The target is adenosylmethionine decarboxylase from the TACK group: MPEAFEFHVIGELRGIDRSLLVDPEFVYNALVRAVTESGLTLFDVYVHRRGNGVLGVAVIGESHVAVHTWPEHNLVTVEVSSCKDPESTWEVFMILRDLFGAESYNALDLRSGIALVERLKGAAGTTS

The starting binder is a nanobody: QVQLQESGGGLVQAGGSLRLSCAASGTPVSILYNGWYRQAPGKEREFVATITRRGITIYADSVKGRFTISRDNAKNTVYLQMNSLKPEDTAVYYCAVFSLTYGLREYWGQGTQVTVSS

Predicted complex (target, then binder):
Amino acid sequence: MPEAFEFHVIGELRGIDRSLLVDPEFVYNALVRAVTESGLTLFDVYVHRRGNGVLGVAVIGESHVAVHTWPEHNLVTVEVSSCKDPESTWEVFMILRDLFGAESYNALDLRSGIALVERLKGAAGTTS
Amino acid sequence: QVQLQESGGGLVQAGGSLRLSCAASGTPVSILYNGWYRQAPGKEREFVATITRRGITIYADSVKGRFTISRDNAKNTVYLQMNSLKPEDTAVYYCAVFSLTYGLREYWGQGTQVTVSS
């Protein structure tokens, strides 16, 4: 089976305590933990206060993780991208869910890169 | 097919301890994201503790230092050791496991009642 070379999880975490969503230090630490505890390589984390919320980005050896908090909606939007594997990509998302104490979530996974072309070339019987 | 069976709930006085067990079948717990969640009457289900595939533990602030999640791969069982129990820990406790391959799949136990009397 051809493998995608980039894996993404894109979604949102809902029902989060507003006090966490206005706290840049919390967001910074959540990103550090989610990346390192998923077995991914952390290079840097950047956080910025924006309006009422926080934008956080982790640069990782495998690509990146981004979060944007929306205190007025008790919500965080999350993007995880990695070239390593879909399991660690989902695991970053799930760790963020648990660290933020989200009541619920919604998310999609996506695959991209050269492996999509390889999959289409082999579509006539190579799906697993 | 993944199946979970919880045990170890009951009535206990404040300050006491209980150990919850979640025996899994149909998949090794070592390859899953494993967690304990709880729901008190009239409230939403809330996170208690997680053990990741790599064995890293994460705890809700309300239980940190009092509860310990662990996993025995040979018995295919996840445990929650609950010490220094408080009346506010009273809830139905659910074991949940999450398969992270080919999308997210959730499997939940039936729940076990924990009641902490003052």
């Amino acid at each position: 089976m051809p493998e995608a070379f980039e894996f993404h999880v894109i979604g949102e975490l809902r029902g989060i305590d507003r006090s966490l969503l206005v706290d840049p230090e919390f967001v910074y630490n959540a990103l550090v933990r989610a990346v390192t505890e998923s077995g991914l390589t952390l290079f840097d984390v950047y956080v910025h206060r924006r309006g009422n919320g926080v934008l956080g980005v982790a640069v990782i050896g495998e690509s990146h993780v981004a979060v944007h908090t929306w205190p007025e909606h008790n919500l965080v939007t999350v993007e995880v991208s990695s070239c390593k594997d879909p399991e660690s990509t989902w695991e970053v998302f799930m760790i963020l869910r648990d660290l933020f104490g989200a009541e619920s979530y919604n998310a999609l996974d996506l695959r991209s890169g050269i492996a999509l072309v390889e999959r289409l070339k082999g579509a006539a019987g190579t799906t697993s | 097919q993944v199946q979970l069976q919880e045990s170890g709930g009951g009535l206990v006085q404040a300050g006491g301890s209980l150990r919850l067990s979640c025996a899994a079948s149909g998949t090794p717990v070592s390859i899953l994201y494993n967690g304990w969640y709880r729901q008190a009457p009239g409230k939403e289900r809330e996170f208690v503790a997680t053990i990741t595939r790599r064995g890293i533990t994460i705890y809700a602030d309300s239980v940190k230092g009092r509860f310990t999640i662990s996993r025995d791969n040979a018995k295919n069982t996840v445990y929650l050791q609950m010490n220094s129990l408080k009346p506010e820990d009273t809830a139905v406790y659910y074991c949940a496991v999450f398969s992270l391959t080919y999308g997210l799949r959730e499997y939940w136990g039936q729940g076990t009642q924990v009641t902490v009397s003052s």

The site is mostly helical. Target W90, M94 and I95 offer a hydrophobic surface among the charged E87, E91, R97 and D98, with E37 and Y105 nearby. Numbering runs sequentially along each chain rather than by an antibody scheme. All structures and binding effects here are computed predictions, not experimental measurements.

What does L100F, in the binder's CDR3 loop, do?

Result: The predicted effect is positive. Phenylalanine keeps leucine's packing against target E87, W90 and E91 and also reaches M94, so the larger ring probably fills this patch better. Binder Y37 also gains a hydrogen bond to target D98. This mutant becomes the running best.

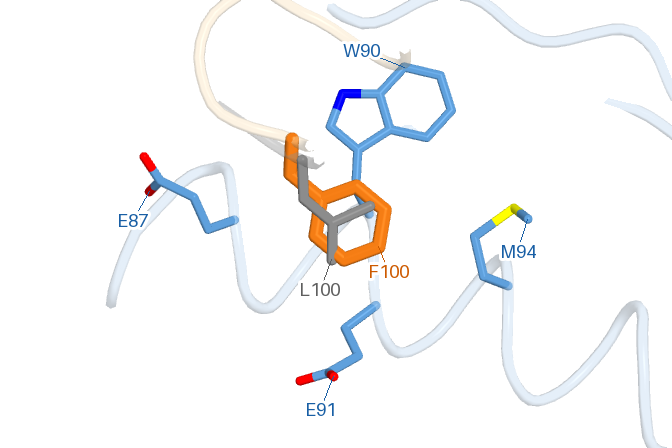
L100F beside target E87, W90, E91 and M94, with the old side chain gray, the new one orange and target residues blue. These views use one predicted model apiece and draw its polar contacts as dashes; the text goes by what most predictions agree on, which may be fewer bonds.

How does Y33N in CDR1 compare?

Result: Its predicted effect is strongly negative. Tyrosine lies against target E91, M94 and I95, and hydrogen bonds to D98 and the M94 backbone. Asparagine only grazes M94, and seems too short to supply that mix of packing and polar bonding.

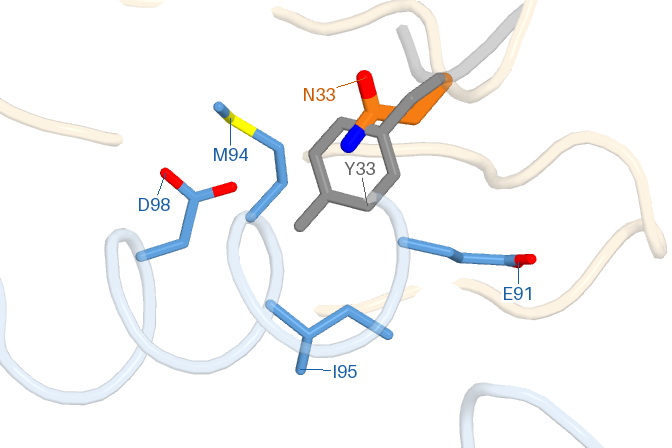
Y33N with target E91, M94, I95 and D98.

What about Y59D in CDR2 together with E106L in CDR3?

Result: The pair has a large negative predicted effect. Binder position 59 only brushes target R33 either way, while L106 trades a hydrogen bond to target Y105 for packing on M94 and R97. Binder F100 and L104 lose their M94 contacts. Neither swap can be blamed individually.

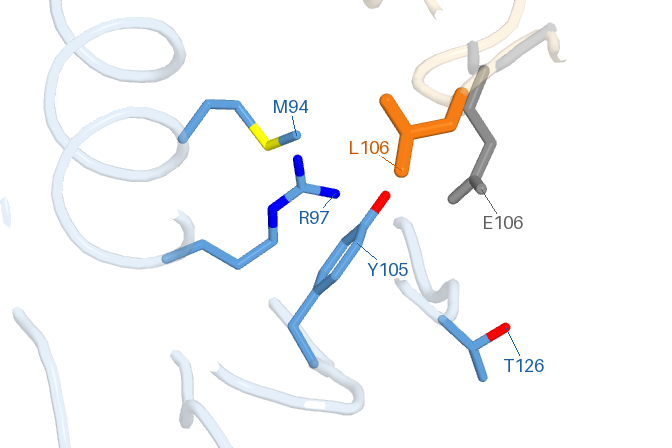
E106L with target M94, R97, Y105 and T126.

What happens with P28I in CDR1?

Result: The predicted effect is sharply negative, and no reliable binding arrangement emerges. The proline has no steady target contact, so contacts don't explain this. Its rigid ring may help shape the loop.

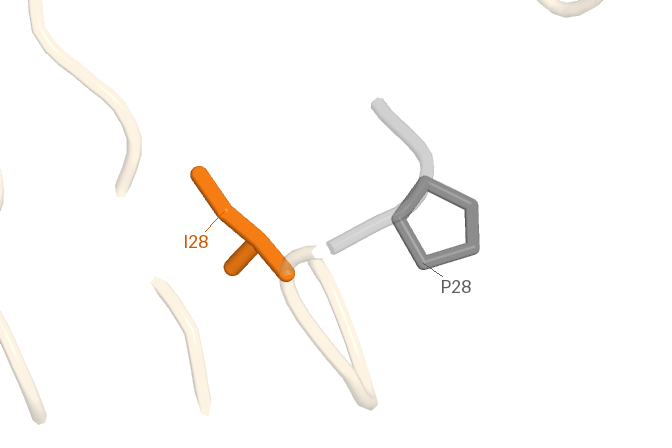
P28I overlaid on the earlier design's pose, with no target residue near enough to draw.

And P28I combined with I58Y in CDR2?

Result: This too is strongly negative in the prediction. Binder Y58 keeps isoleucine's contacts with target E37 and I95, adds R33 and L99, and hydrogen bonds to E37. However, binder R53 and F100 stop packing on target E91. Since P28I does badly alone, it could account for the loss.

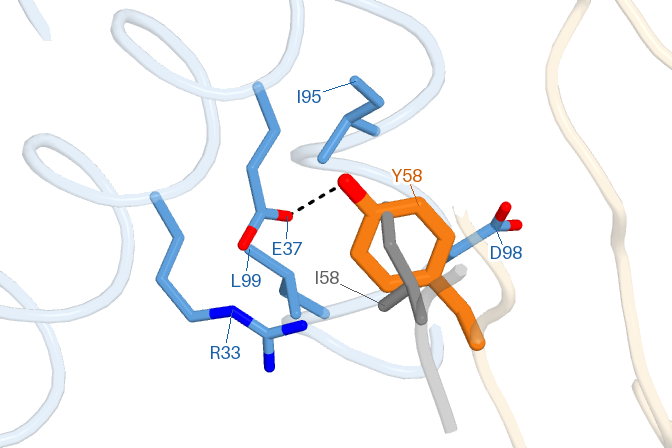
I58Y with target R33, E37, I95, D98 and L99.

How does T101S in CDR3 fare?

Result: The predicted effect is about neutral, and the swap is not kept. Threonine and serine both just skim target E87, suggesting that threonine's methyl group contributes little.

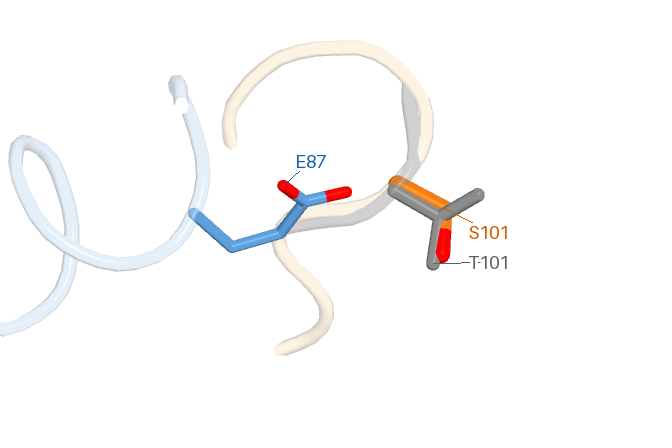
T101S beside target E87.

What comes of L104I, in the same loop?

Result: Predicted binding is essentially unchanged. Both isomers rest on target W90, M94 and Y105, a hydrophobic patch that seems to accept either branching pattern. The running best keeps leucine.

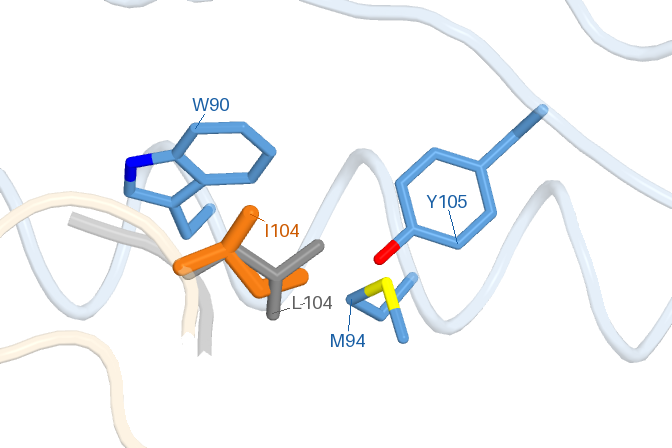
L104I with target W90, M94 and Y105.

What if CDR3 takes both F98L and G103N?

Result: A large negative effect is predicted. Binder L98 still packs on target M94, and position 103 remains at the fringe near target D109, so the contacts reveal little. Losing the aromatic ring or glycine's backbone freedom could each matter.

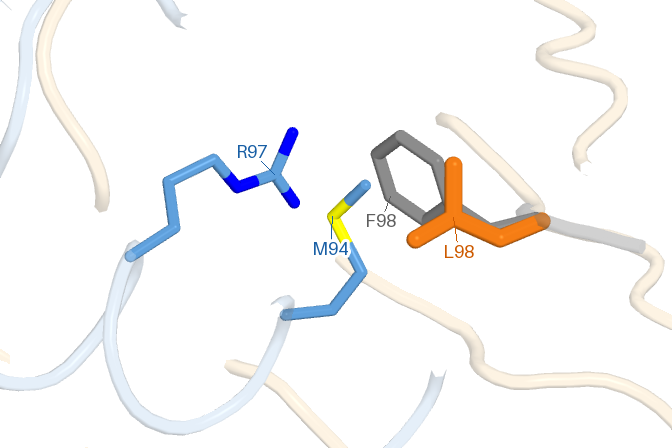
F98L with target M94 and R97.

Where does R53Y in CDR2 leave the design?

Result: The predicted effect is heavily negative, and the mutant cannot be placed on the target with confidence. Arginine packs on target E87 and E91, and meets E91 with a salt bridge and a backbone hydrogen bond. Neutral tyrosine cannot form the salt bridge, a likely handicap on this acidic patch.

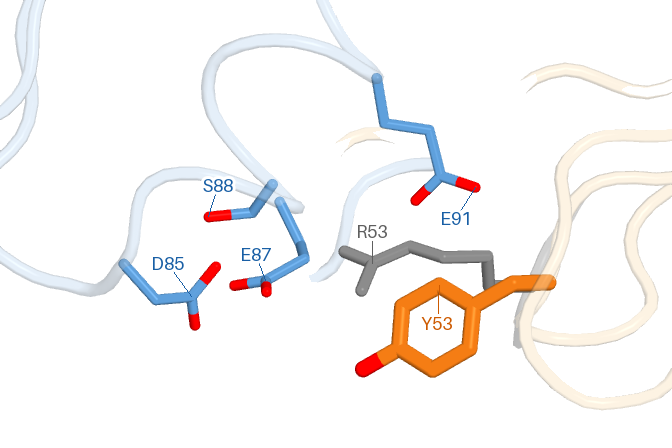
R53Y with target D85, E87, S88 and E91.

What does T101V do in CDR3?

Result: The prediction hardly moves, and threonine stays. Valine also makes only glancing contact with target E87. Taken with the serine mutant, this suggests that neither the hydroxyl nor the methyl group is essential.

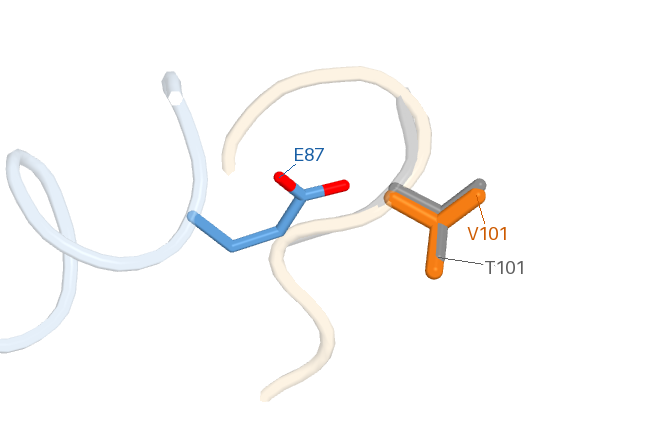
T101V beside target E87.

How about T101V together with F100I?

Result: Together they have a strongly negative predicted effect. Binder I100 holds on to target E87 and W90 but loses E91 and M94, and V101 makes no steady contact. Because T101V alone is neutral, the missing ring at position 100 is the likelier cause.

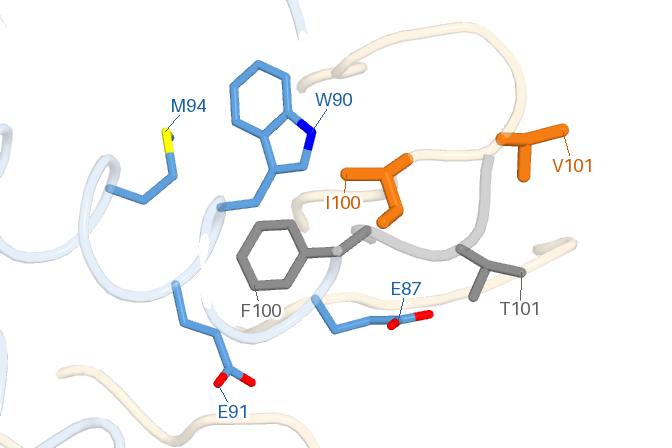
F100I and T101V with target E87, W90, E91 and M94.

What follows from F100V paired with G103S?

Result: The predicted effect is again large and negative. Binder V100 packs only on target W90, while S103 just brushes target D109. This fits a preference for a broad side chain at position 100, though replacing glycine may contribute.

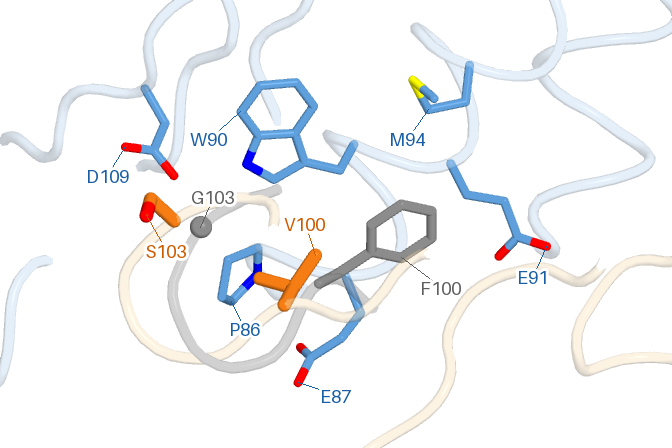
F100V and G103S with target P86, E87, W90, E91, M94 and D109.

How do T52L in CDR2 and E106Q in CDR3 fare together?

Result: The prediction turns sharply negative. Binder Q106 preserves the hydrogen bond to target Y105, and L52 adds target E37 to its I95 contact, but binder R53 loses its packing on target E91. Leucine may crowd its neighbor, or the charge at 106 may matter; this mutant cannot separate the two.

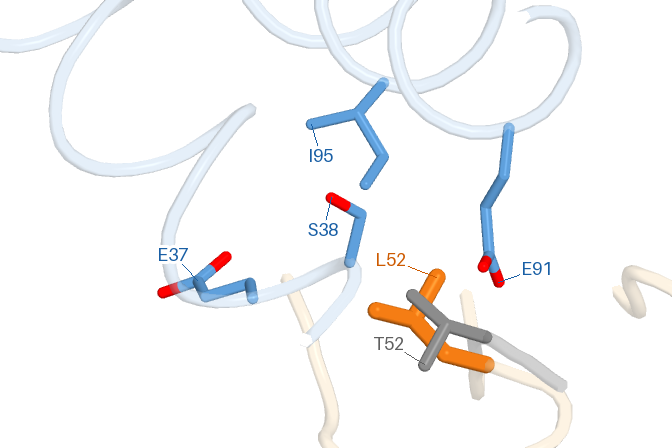
T52L with target E37, S38, E91 and I95.

What about L32N in CDR1 with I58Y in CDR2?

Result: The predicted effect is positive, and both swaps join L100F in the running best. Where isoleucine packs on target E37 and I95, tyrosine also covers D98 and L99 and hydrogen bonds to E37. A ring with a polar tip plausibly suits this partly oily, partly acidic surface. Binder position 32 has no steady contact before or after, but neither swap is tested alone, so they share the credit.

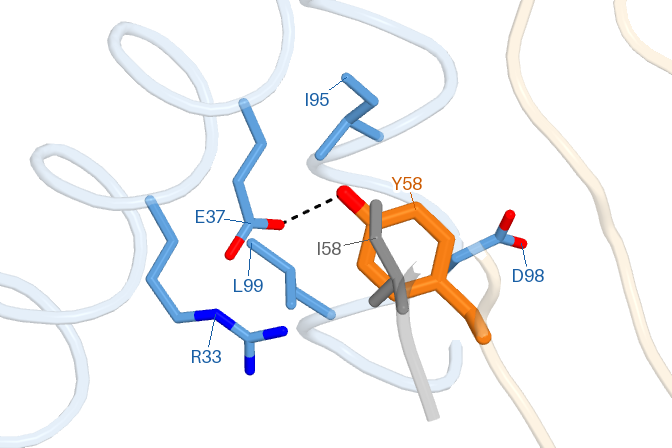
I58Y among target R33, E37, I95, D98 and L99.

What happens when CDR2 takes T50K?

Result: This swap has a large negative predicted effect. Lysine replaces threonine's hydrogen bond to target D98 with a salt bridge, but also sits near the positive target R97. Binder Y33 loses its hydrogen bond to the target M94 backbone. Repulsion and crowding may outweigh the new charge pair.

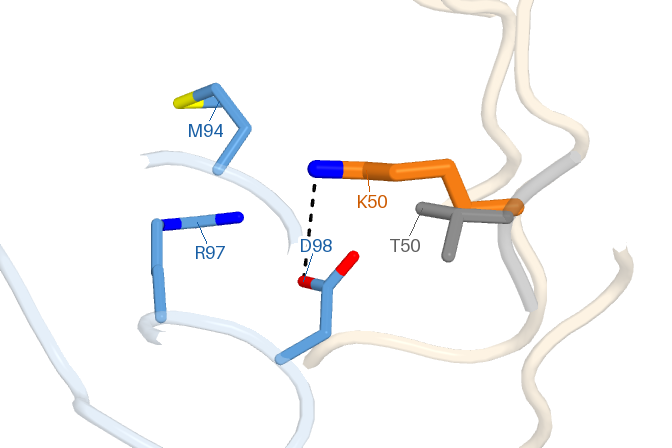
T50K with target M94, R97 and D98.

How does Y33D in CDR1 turn out?

Result: Strongly negative, as predicted, with no dependable bound structure. Aspartate removes the ring that spans target E91, M94, I95 and D98. As with asparagine, lost reach is a likely cause, and the acidic neighbors may also repel it.

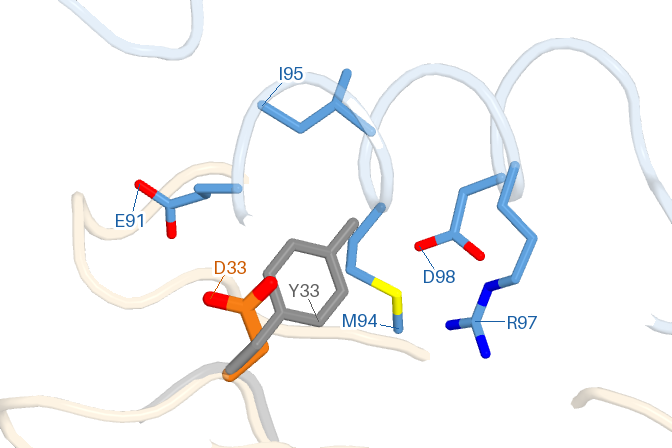
Y33D overlaid on the earlier design's pose, with target E91, M94, I95, R97 and D98.

What do R53N and I56L, both in CDR2, do?

Result: Their predicted effect is heavily negative. Binder N53 hydrogen bonds to target E91 but gives up arginine's salt bridge and packing, while L56 keeps the contact with target E37. Binder R54 picks up a salt bridge to E91, apparently without making up the difference. The R53Y mutant points toward the lost arginine, although I56L is untested alone.

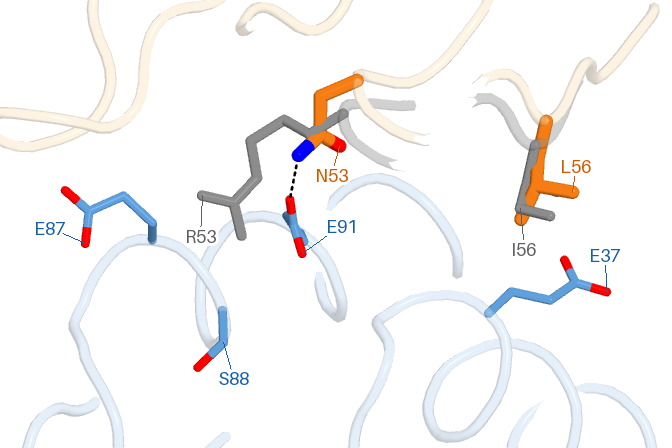
R53N and I56L with target E37, E87, S88 and E91.

The best design overall carries L32N, I58Y and L100F: QVQLQESGGGLVQAGGSLRLSCAASGTPVSINYNGWYRQAPGKEREFVATITRRGITYYADSVKGRFTISRDNAKNTVYLQMNSLKPEDTAVYYCAVFSFTYGLREYWGQGTQVTVSS

Relative to the start, the predicted effect is strongly positive, and the interface is modelled with confidence.

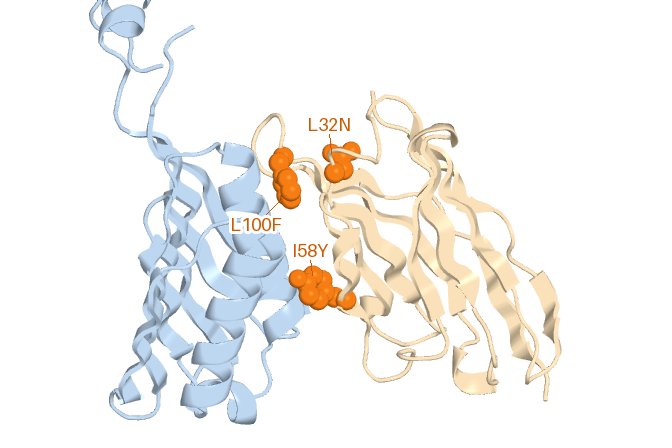
The final complex, with the target pale blue, the binder pale orange and the side chains from L32N, I58Y and L100F as orange spheres.

So what does this target want from a binder? The predictions favor aromatic side chains over its helical face: binder Y33 packing and hydrogen bonding around target M94 and D98, and binder F100 covering target W90 and M94. They also favor binder Y58 against target E37 and L99, at least alongside N32. Arginine at binder position 53 suits the acidic target E91, a small hydrogen bond donor at 50 suits D98, and either leucine or isoleucine serves at 104. Binder position 101 tolerates small substitutes.

The predictions disfavor short polar side chains at binder position 33, smaller aliphatic ones at 100, neutral replacements for R53, lysine at 50, and isoleucine in place of P28, even though that proline makes no steady contact. Swaps at binder T52, I56, Y59, F98, G103 and E106 appear only in poorly performing pairs, so they call for caution, with their individual effects unknown.